# Reshaping a nanobody against a helix-turn-helix regulator

The target is a helix-turn-helix transcriptional regulator from Eubacteriales, or possibly one domain of it. The binder is a nanobody.

Target sequence: MDKNFIRERITALRLKKGISEYKMSYDLGHSKNYINNIMNNDTLPALSELLYICEYFGISVSDFFEEEVENPVLVRKVTALAKELKEEDLNAVITVMEQLLKKKEQRQPR

Starting nanobody: QVQLVESGGGLVQAGGSLRLSCAASGSITDFNAMGWYRQAPGKQRELVAAIFNLGLIRYADSVKGRFTLSRDNAKNTVYLQMNSLKPEDTAVYYCNVSSAVDYWGQGTQVTVSS

The site spans the target's helical residues Lys17, Lys23, Tyr26 to Leu28, Glu49, Tyr52, Glu55 and Tyr56, plus loop residues including Gly29, Gly58 and Ile59. All three of the nanobody's binding loops (CDR1, CDR2 and CDR3) reach it, as does part of the framework. Numbering runs sequentially along each chain, without an antibody scheme.

The complexes described here are computer models, and every binding outcome is a prediction drawn from them rather than a measurement. Each trial changes the best nanobody so far, called the parent, and is compared with it.

## Trial 1: leucine 56 to glutamate

With glutamate at CDR2 position 56, the nanobody is predicted to bind far worse. The parent's leucine rests against target Tyr52 and Glu55, and its backbone hydrogen-bonds to Glu55. The variant cannot be placed reliably, but trading a greasy contact for a negative charge beside another is a likely cause. Leucine stays.

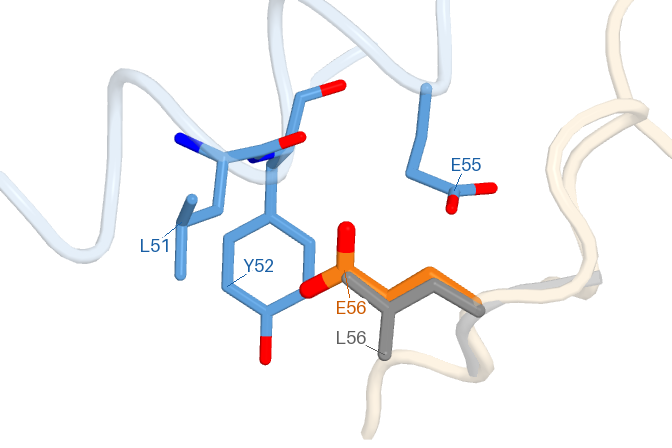
Leucine 56 to glutamate, overlaid on the parent's pose near target Leu51, Tyr52 and Glu55, with the old side chain gray, the new orange and the target's residues blue. Throughout, dashed lines are the polar contacts of just the one model drawn; the text goes by what most predictions agree on, which may be fewer bonds.

## Trial 2: leucine 54 to serine

Predicted affinity is much lower when CDR2's Leu54 becomes serine. The leucine lies across target Glu55, Gly58 and Ile59, with a backbone hydrogen bond to Glu55. No dependable pose emerges for the variant, perhaps because serine is too short to cover this patch. The change is dropped.

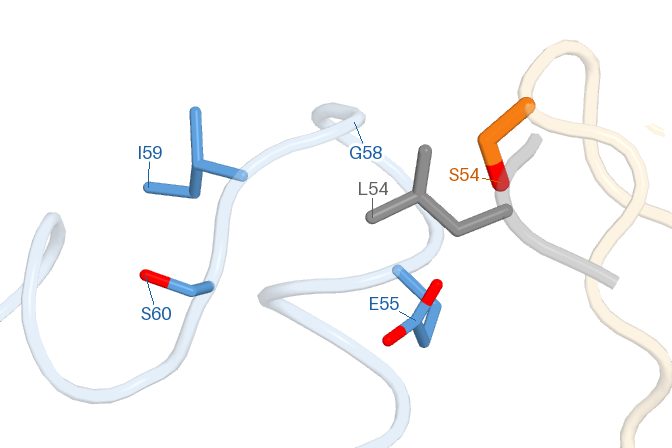
Leucine 54 to serine, with target Glu55, Gly58, Ile59 and Ser60.

## Trial 3: isoleucine 57 to threonine

Threonine in place of CDR2's Ile57 leaves predicted affinity about level. Both side chains only graze target Tyr52, so little is at stake here. The binder's neighbouring Arg58 gains a hydrogen bond to target His30 without evident benefit, and the parent stands.

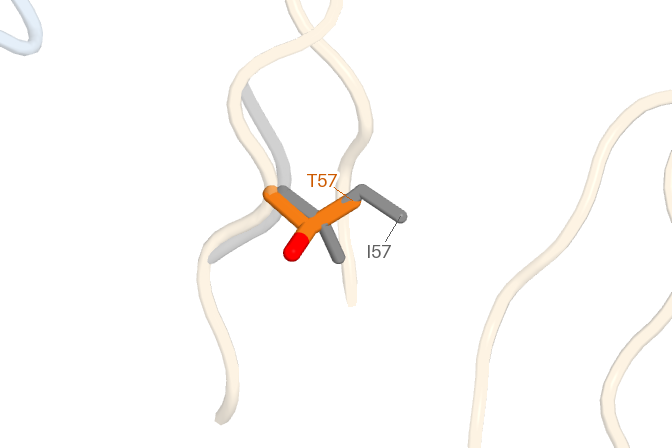
Isoleucine 57 to threonine, with no target residue near enough to draw.

## Trial 4: leucine 54 to arginine

With arginine at binder position 54, the modelled interface is about as good as before. Arginine covers target Glu55, Gly58 and Ile59 as leucine does, and extends to Ser60. A hydrogen bond to the backbone of Ile59 replaces the one to Glu55. Set beside serine, this suggests that reach matters here, with arginine's long carbon stem standing in for leucine. The parent keeps Leu54.

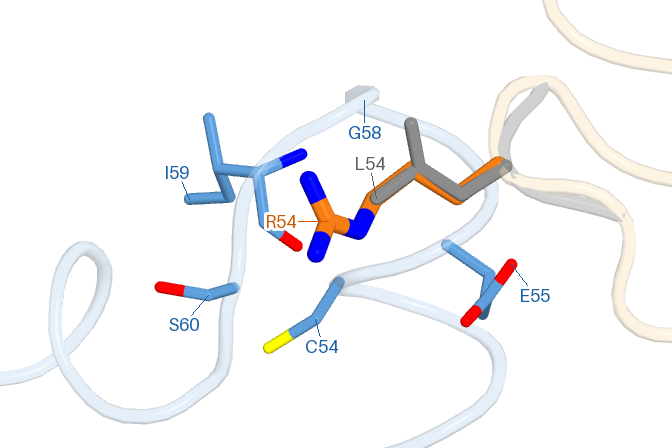
Leucine 54 to arginine, among target Cys54, Glu55, Gly58, Ile59 and Ser60.

## Trial 5: asparagine 32 to tyrosine

Changing CDR1's Asn32 to tyrosine improves the modelled interface. Asparagine hydrogen-bonds to target Lys17 and touches Tyr56. Tyrosine bonds to the backbone of Lys17 and settles against Lys17, Ile19, Lys23 and Tyr56. Lysines are hydrocarbon for most of their length, so this patch plausibly suits a broad ring. The variant becomes the parent.

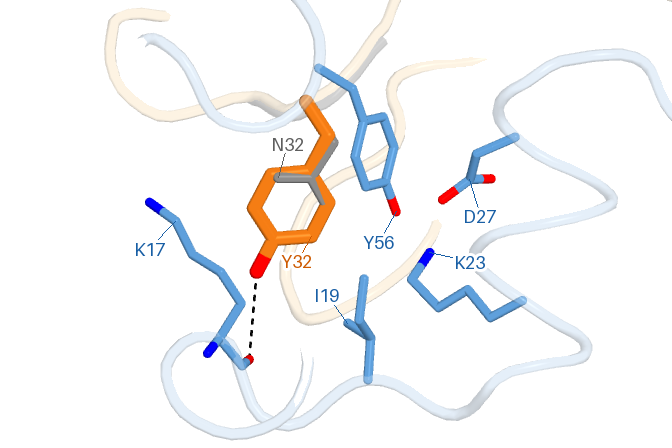
Asparagine 32 to tyrosine, with target Lys17, Ile19, Lys23, Asp27 and Tyr56.

## Trial 6: alanine 33 to glutamine

Glutamine replacing CDR1's Ala33 gives much higher predicted affinity. Alanine scarcely reaches target Asp27, whereas glutamine lies along it and hydrogen-bonds to its backbone. The longer, neutral side chain appears to fill unused space while finding a partner for its amide. The binder's Tyr32 loses its hydrogen bond to target Lys17, evidently an affordable cost. Gln33 is carried forward.

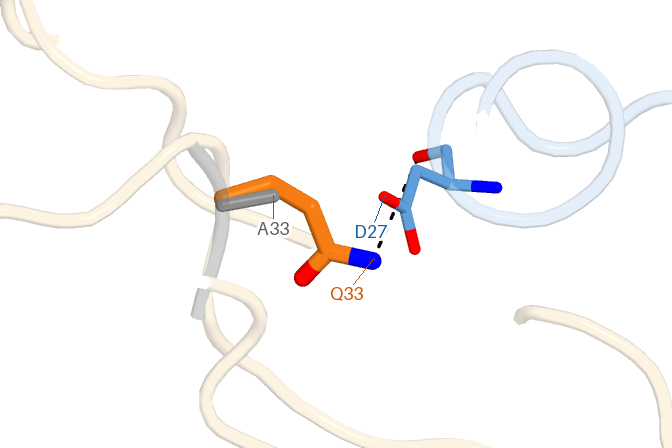
Alanine 33 to glutamine, beside target Asp27.

## Trial 7: phenylalanine 52 to alanine, leucine 54 to phenylalanine, serine 99 to glutamine

Together, Ala52 and Phe54 in CDR2 and Gln99 in CDR3 make the modelled interface deteriorate sharply. In the parent, Phe52 nestles among target Leu28, Tyr52, Glu55 and Tyr56, Leu54 covers the adjoining patch, and Ser99 only brushes target Lys23. Removing the central ring is a natural suspect, but the variant's placement is uncertain and the changes cannot be separated. None is kept.

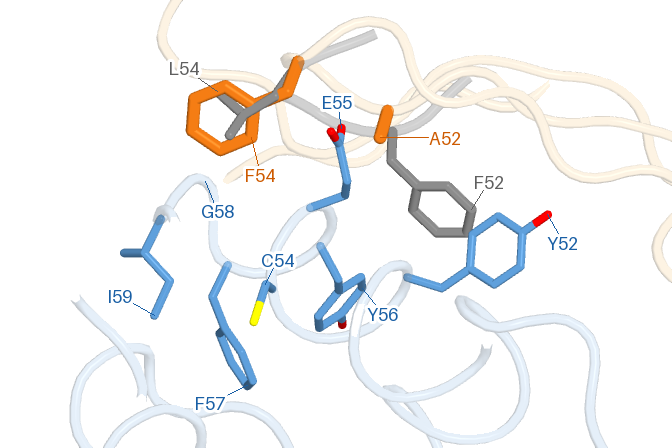
Leucine 54 to phenylalanine and phenylalanine 52 to alanine, overlaid on the parent's pose near target Tyr52 and Cys54 through Ile59.

## Trial 8: glycine 55 to lysine

The nanobody is predicted to bind much worse with lysine replacing CDR2's Gly55. Glycine hydrogen-bonds through its backbone to target Glu55, and a positive charge might seem a good match for that acid. Yet the variant finds no trustworthy pose, possibly because a long side chain disturbs this closely fitted stretch of loop. Glycine remains.

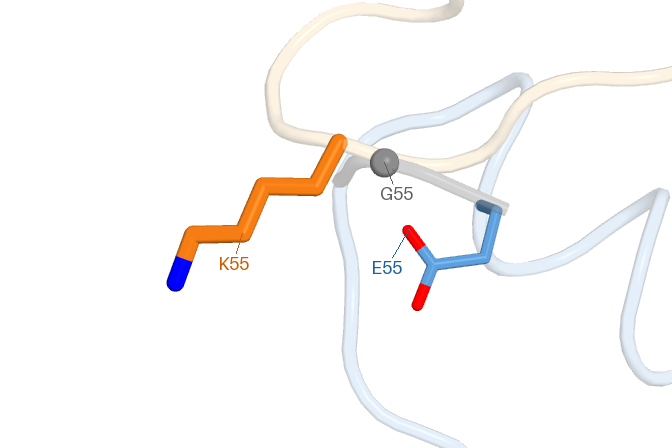
Glycine 55 to lysine, near target Glu55.

## Trial 9: asparagine 53 to aspartate

Aspartate in place of CDR2's Asn53 lowers predicted affinity greatly. Asparagine shares a main-chain hydrogen bond with target Glu55 and sits against Gly58, while aspartate makes only glancing contact with either. The side chains are nearly the same shape, which points to the new negative charge being unwelcome near Glu55 and the target's backbone oxygens. The parent is retained.

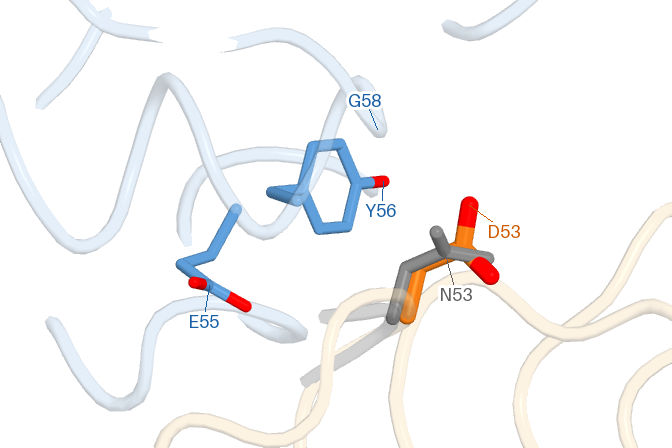
Asparagine 53 to aspartate, with target Glu55, Tyr56 and Gly58.

## Trial 10: asparagine 53 to glutamine, alanine 100 to serine, valine 101 to threonine

With Gln53 in CDR2 and Ser100 and Thr101 in CDR3, the nanobody is predicted to bind better. Glutamine keeps the contact with target Gly58 and hydrogen-bonds to the backbone of Tyr56, replacing asparagine's bond to Glu55. Binder positions 100 and 101 make no lasting target contact before or after. The longer neutral amide is the visible difference, but it is not tested alone, so credit belongs to the set. All three changes enter the parent.

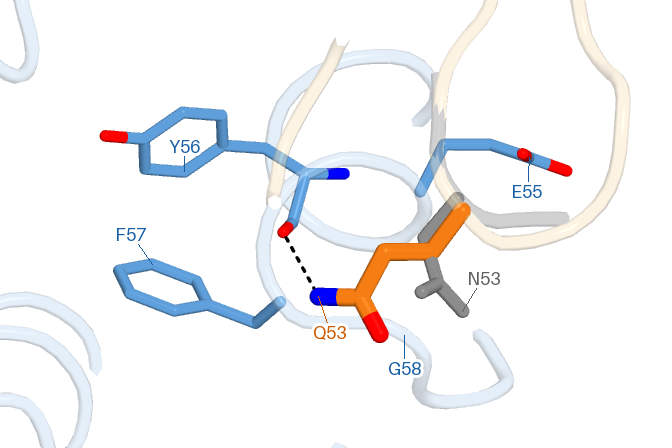
Asparagine 53 to glutamine, with target Glu55, Tyr56, Phe57 and Gly58.

## Trial 11: phenylalanine 52 to valine, glycine 55 to proline, leucine 56 to tyrosine

Predicted affinity is far lower with Val52, Pro55 and Tyr56 together in CDR2. The original residues all touch target Glu55, and Phe52 and Leu56 also meet target Tyr52. Valine offers less surface, proline lacks a backbone hydrogen to donate, and tyrosine needs more room. Any could contribute, and the model gives no settled pose to tell them apart. The set is discarded.

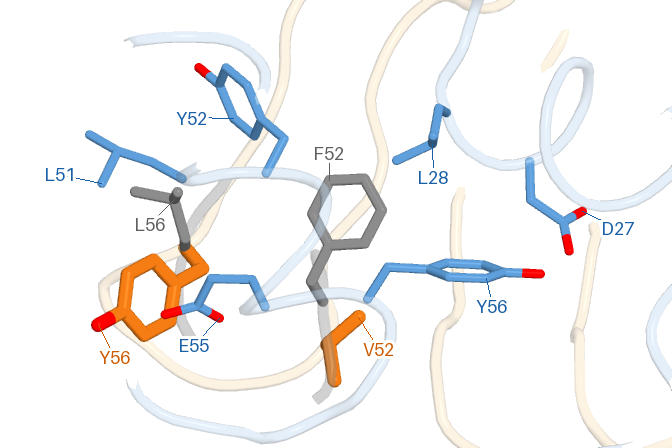
Phenylalanine 52 to valine and leucine 56 to tyrosine, overlaid on the parent's pose near target Asp27, Leu28, Leu51, Tyr52, Glu55 and Tyr56.

## Trial 12: glycine 55 to serine

Serine at binder position 55 is predicted to bind about as well as glycine. The backbone hydrogen bond to target Glu55 survives, and nothing new forms. The loop apparently accepts a small side chain here, though it does not accept lysine. The parent keeps glycine.

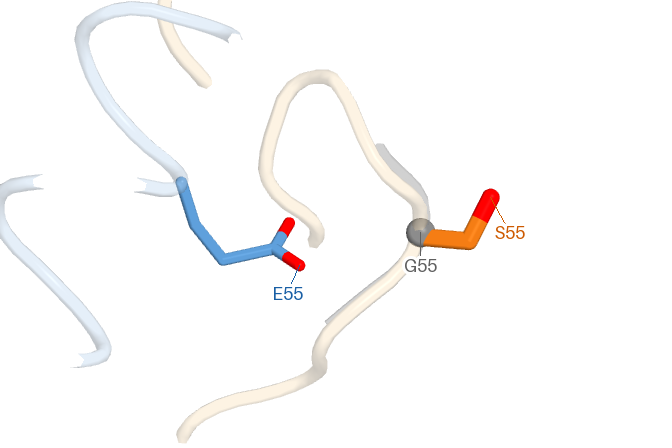
Glycine 55 to serine, beside target Glu55.

## Trial 13: leucine 54 to threonine

When the binder's Leu54 becomes threonine, the modelled interface deteriorates badly. Threonine touches and hydrogen-bonds to target Glu55 but no longer reaches Gly58 or Ile59. The effects spread: binder Gly55 and Leu56 lose their backbone bonds to that glutamate, and binder Phe52 parts from target Leu28. Along with serine and arginine, this suggests that enough length at position 54 helps seat the whole loop. Leucine stays.

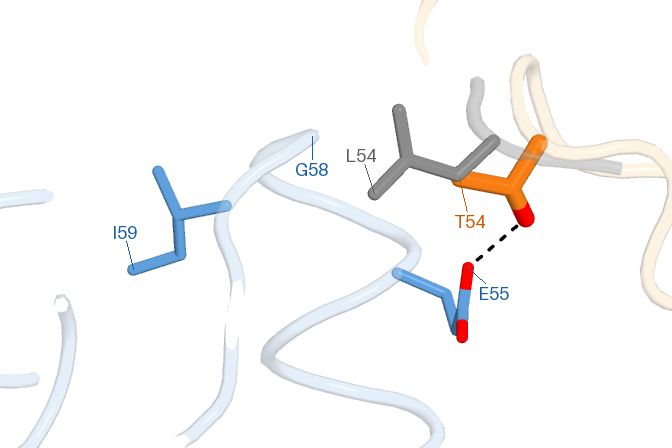
Leucine 54 to threonine, with target Glu55, Gly58 and Ile59.

## Trial 14: aspartate 102 to leucine

Replacing CDR3's Asp102 with leucine yields far lower predicted affinity. Aspartate forms a salt bridge with target Lys23, although it also sits near the like charge of Asp27. Leucine removes both interactions and leans on target Tyr26. The salt bridge seems to be worth more than the relieved repulsion and new hydrophobic contact combined, and Asp102 is kept.

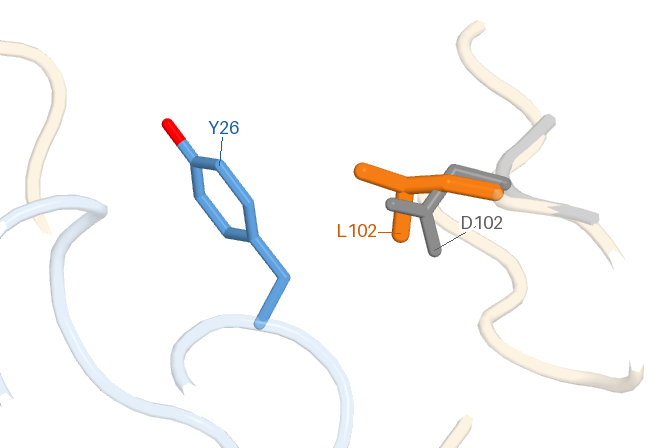
Aspartate 102 to leucine beside target Tyr26, with the parent overlaid on the variant's pose.

## Trial 15: glycine 55 to threonine, isoleucine 57 to threonine, serine 98 to leucine

The nanobody with Thr55 and Thr57 in CDR2 and Leu98 in CDR3 is predicted to bind far worse. Thr55 keeps the backbone bond to target Glu55 and adds another hydrogen bond to it, while Thr57 still just skims target Tyr52. Binder Leu56 gains contact with target Leu51, and binder Arg58 bonds to target His30.

However, Ser98's hydrogen bonds to target Lys23 and Asp27 give way to leucine pressing against Tyr26 and Asp27. That loss is a plausible cause, especially as Thr57 alone makes little difference in an earlier parent, but Thr55 cannot be cleared. The parent stands.

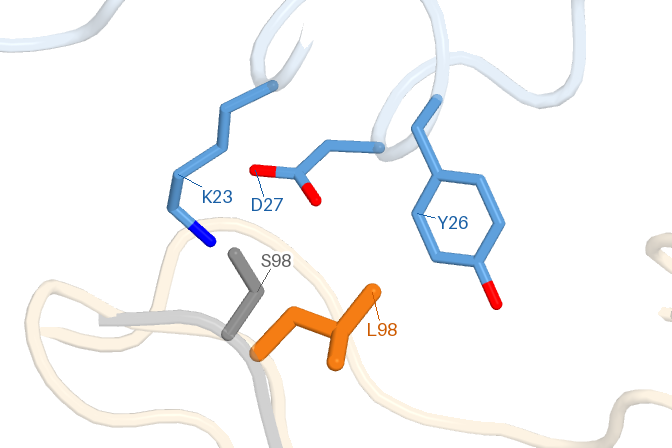
Serine 98 to leucine, with target Lys23, Tyr26 and Asp27.

## Trial 16: leucine 56 to phenylalanine, serine 99 to arginine, aspartate 102 to glycine

Combining Phe56 in CDR2 with Arg99 and Gly102 in CDR3 makes the modelled interface deteriorate severely. In the parent, Leu56 fits against target Tyr52 and Glu55, while Ser99's backbone and Asp102's charge both engage target Lys23. Glycine cannot form the salt bridge, and arginine may bring a like charge near that lysine. Without a reliable pose, these remain guesses. None of the changes is adopted.

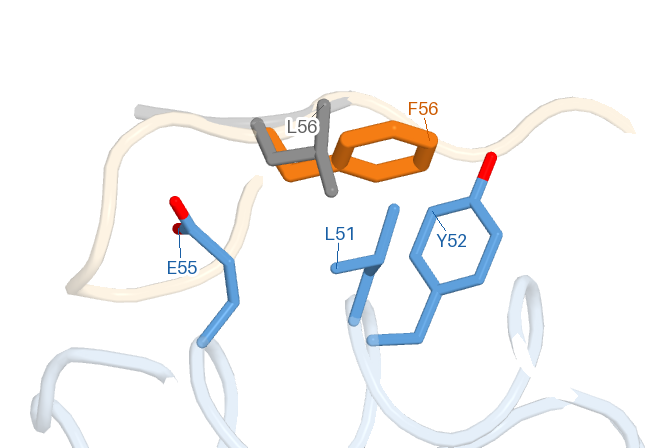
Leucine 56 to phenylalanine, overlaid on the parent's pose near target Leu51, Tyr52 and Glu55.

## The resulting nanobody

The best design comes from trial 10 and carries Tyr32, Gln33, Gln53, Ser100 and Thr101. It is predicted to bind far better than the starting nanobody, although confidence in its modelled interface is only moderate.

Final sequence: QVQLVESGGGLVQAGGSLRLSCAASGSITDFYQMGWYRQAPGKQRELVAAIFQLGLIRYADSVKGRFTLSRDNAKNTVYLQMNSLKPEDTAVYYCNVSSSTDYWGQGTQVTVSS

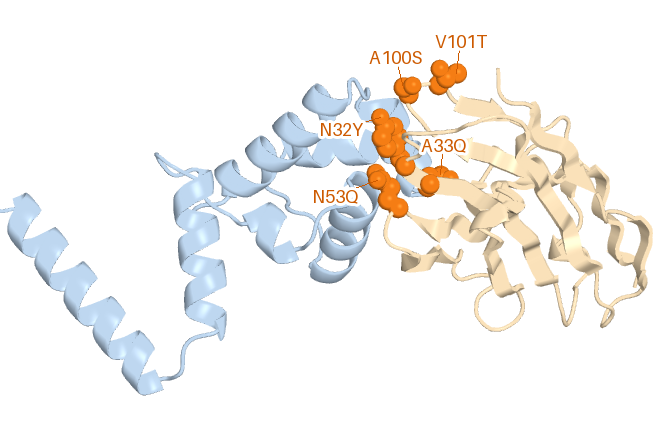
The whole final complex, with the target pale blue, the binder pale orange and the side chains that differ from the start as orange spheres.

## What this target wants from a binder

In CDR1, the predictions favor an aromatic side chain at position 32, spread over target Lys17, Ile19, Lys23 and Tyr56, and a long neutral amide at 33 to reach the backbone of target Asp27.

In CDR2, they favor preserving the backbone bonds to target Glu55. Position 54 needs the reach of leucine or arginine, 55 suits glycine or serine, and 53 suits a neutral amide. The best design keeps Phe52 and Leu56 against the target's Tyr52, although Phe52 is only ever changed alongside other residues.

In CDR3, the models favor polar partners for target Lys23: aspartate at 102 and, less certainly, serine at 98. Binder Arg58, paired with target Glu49, and the framework's Tyr37, Leu47 and Trp104, against target Tyr26 and Gly29, complete the interface but go untested.

The predictions argue against acids at binder positions 53 and 56, short polar side chains at 54, lysine at 55, and trading CDR3's polar links for hydrophobic contact.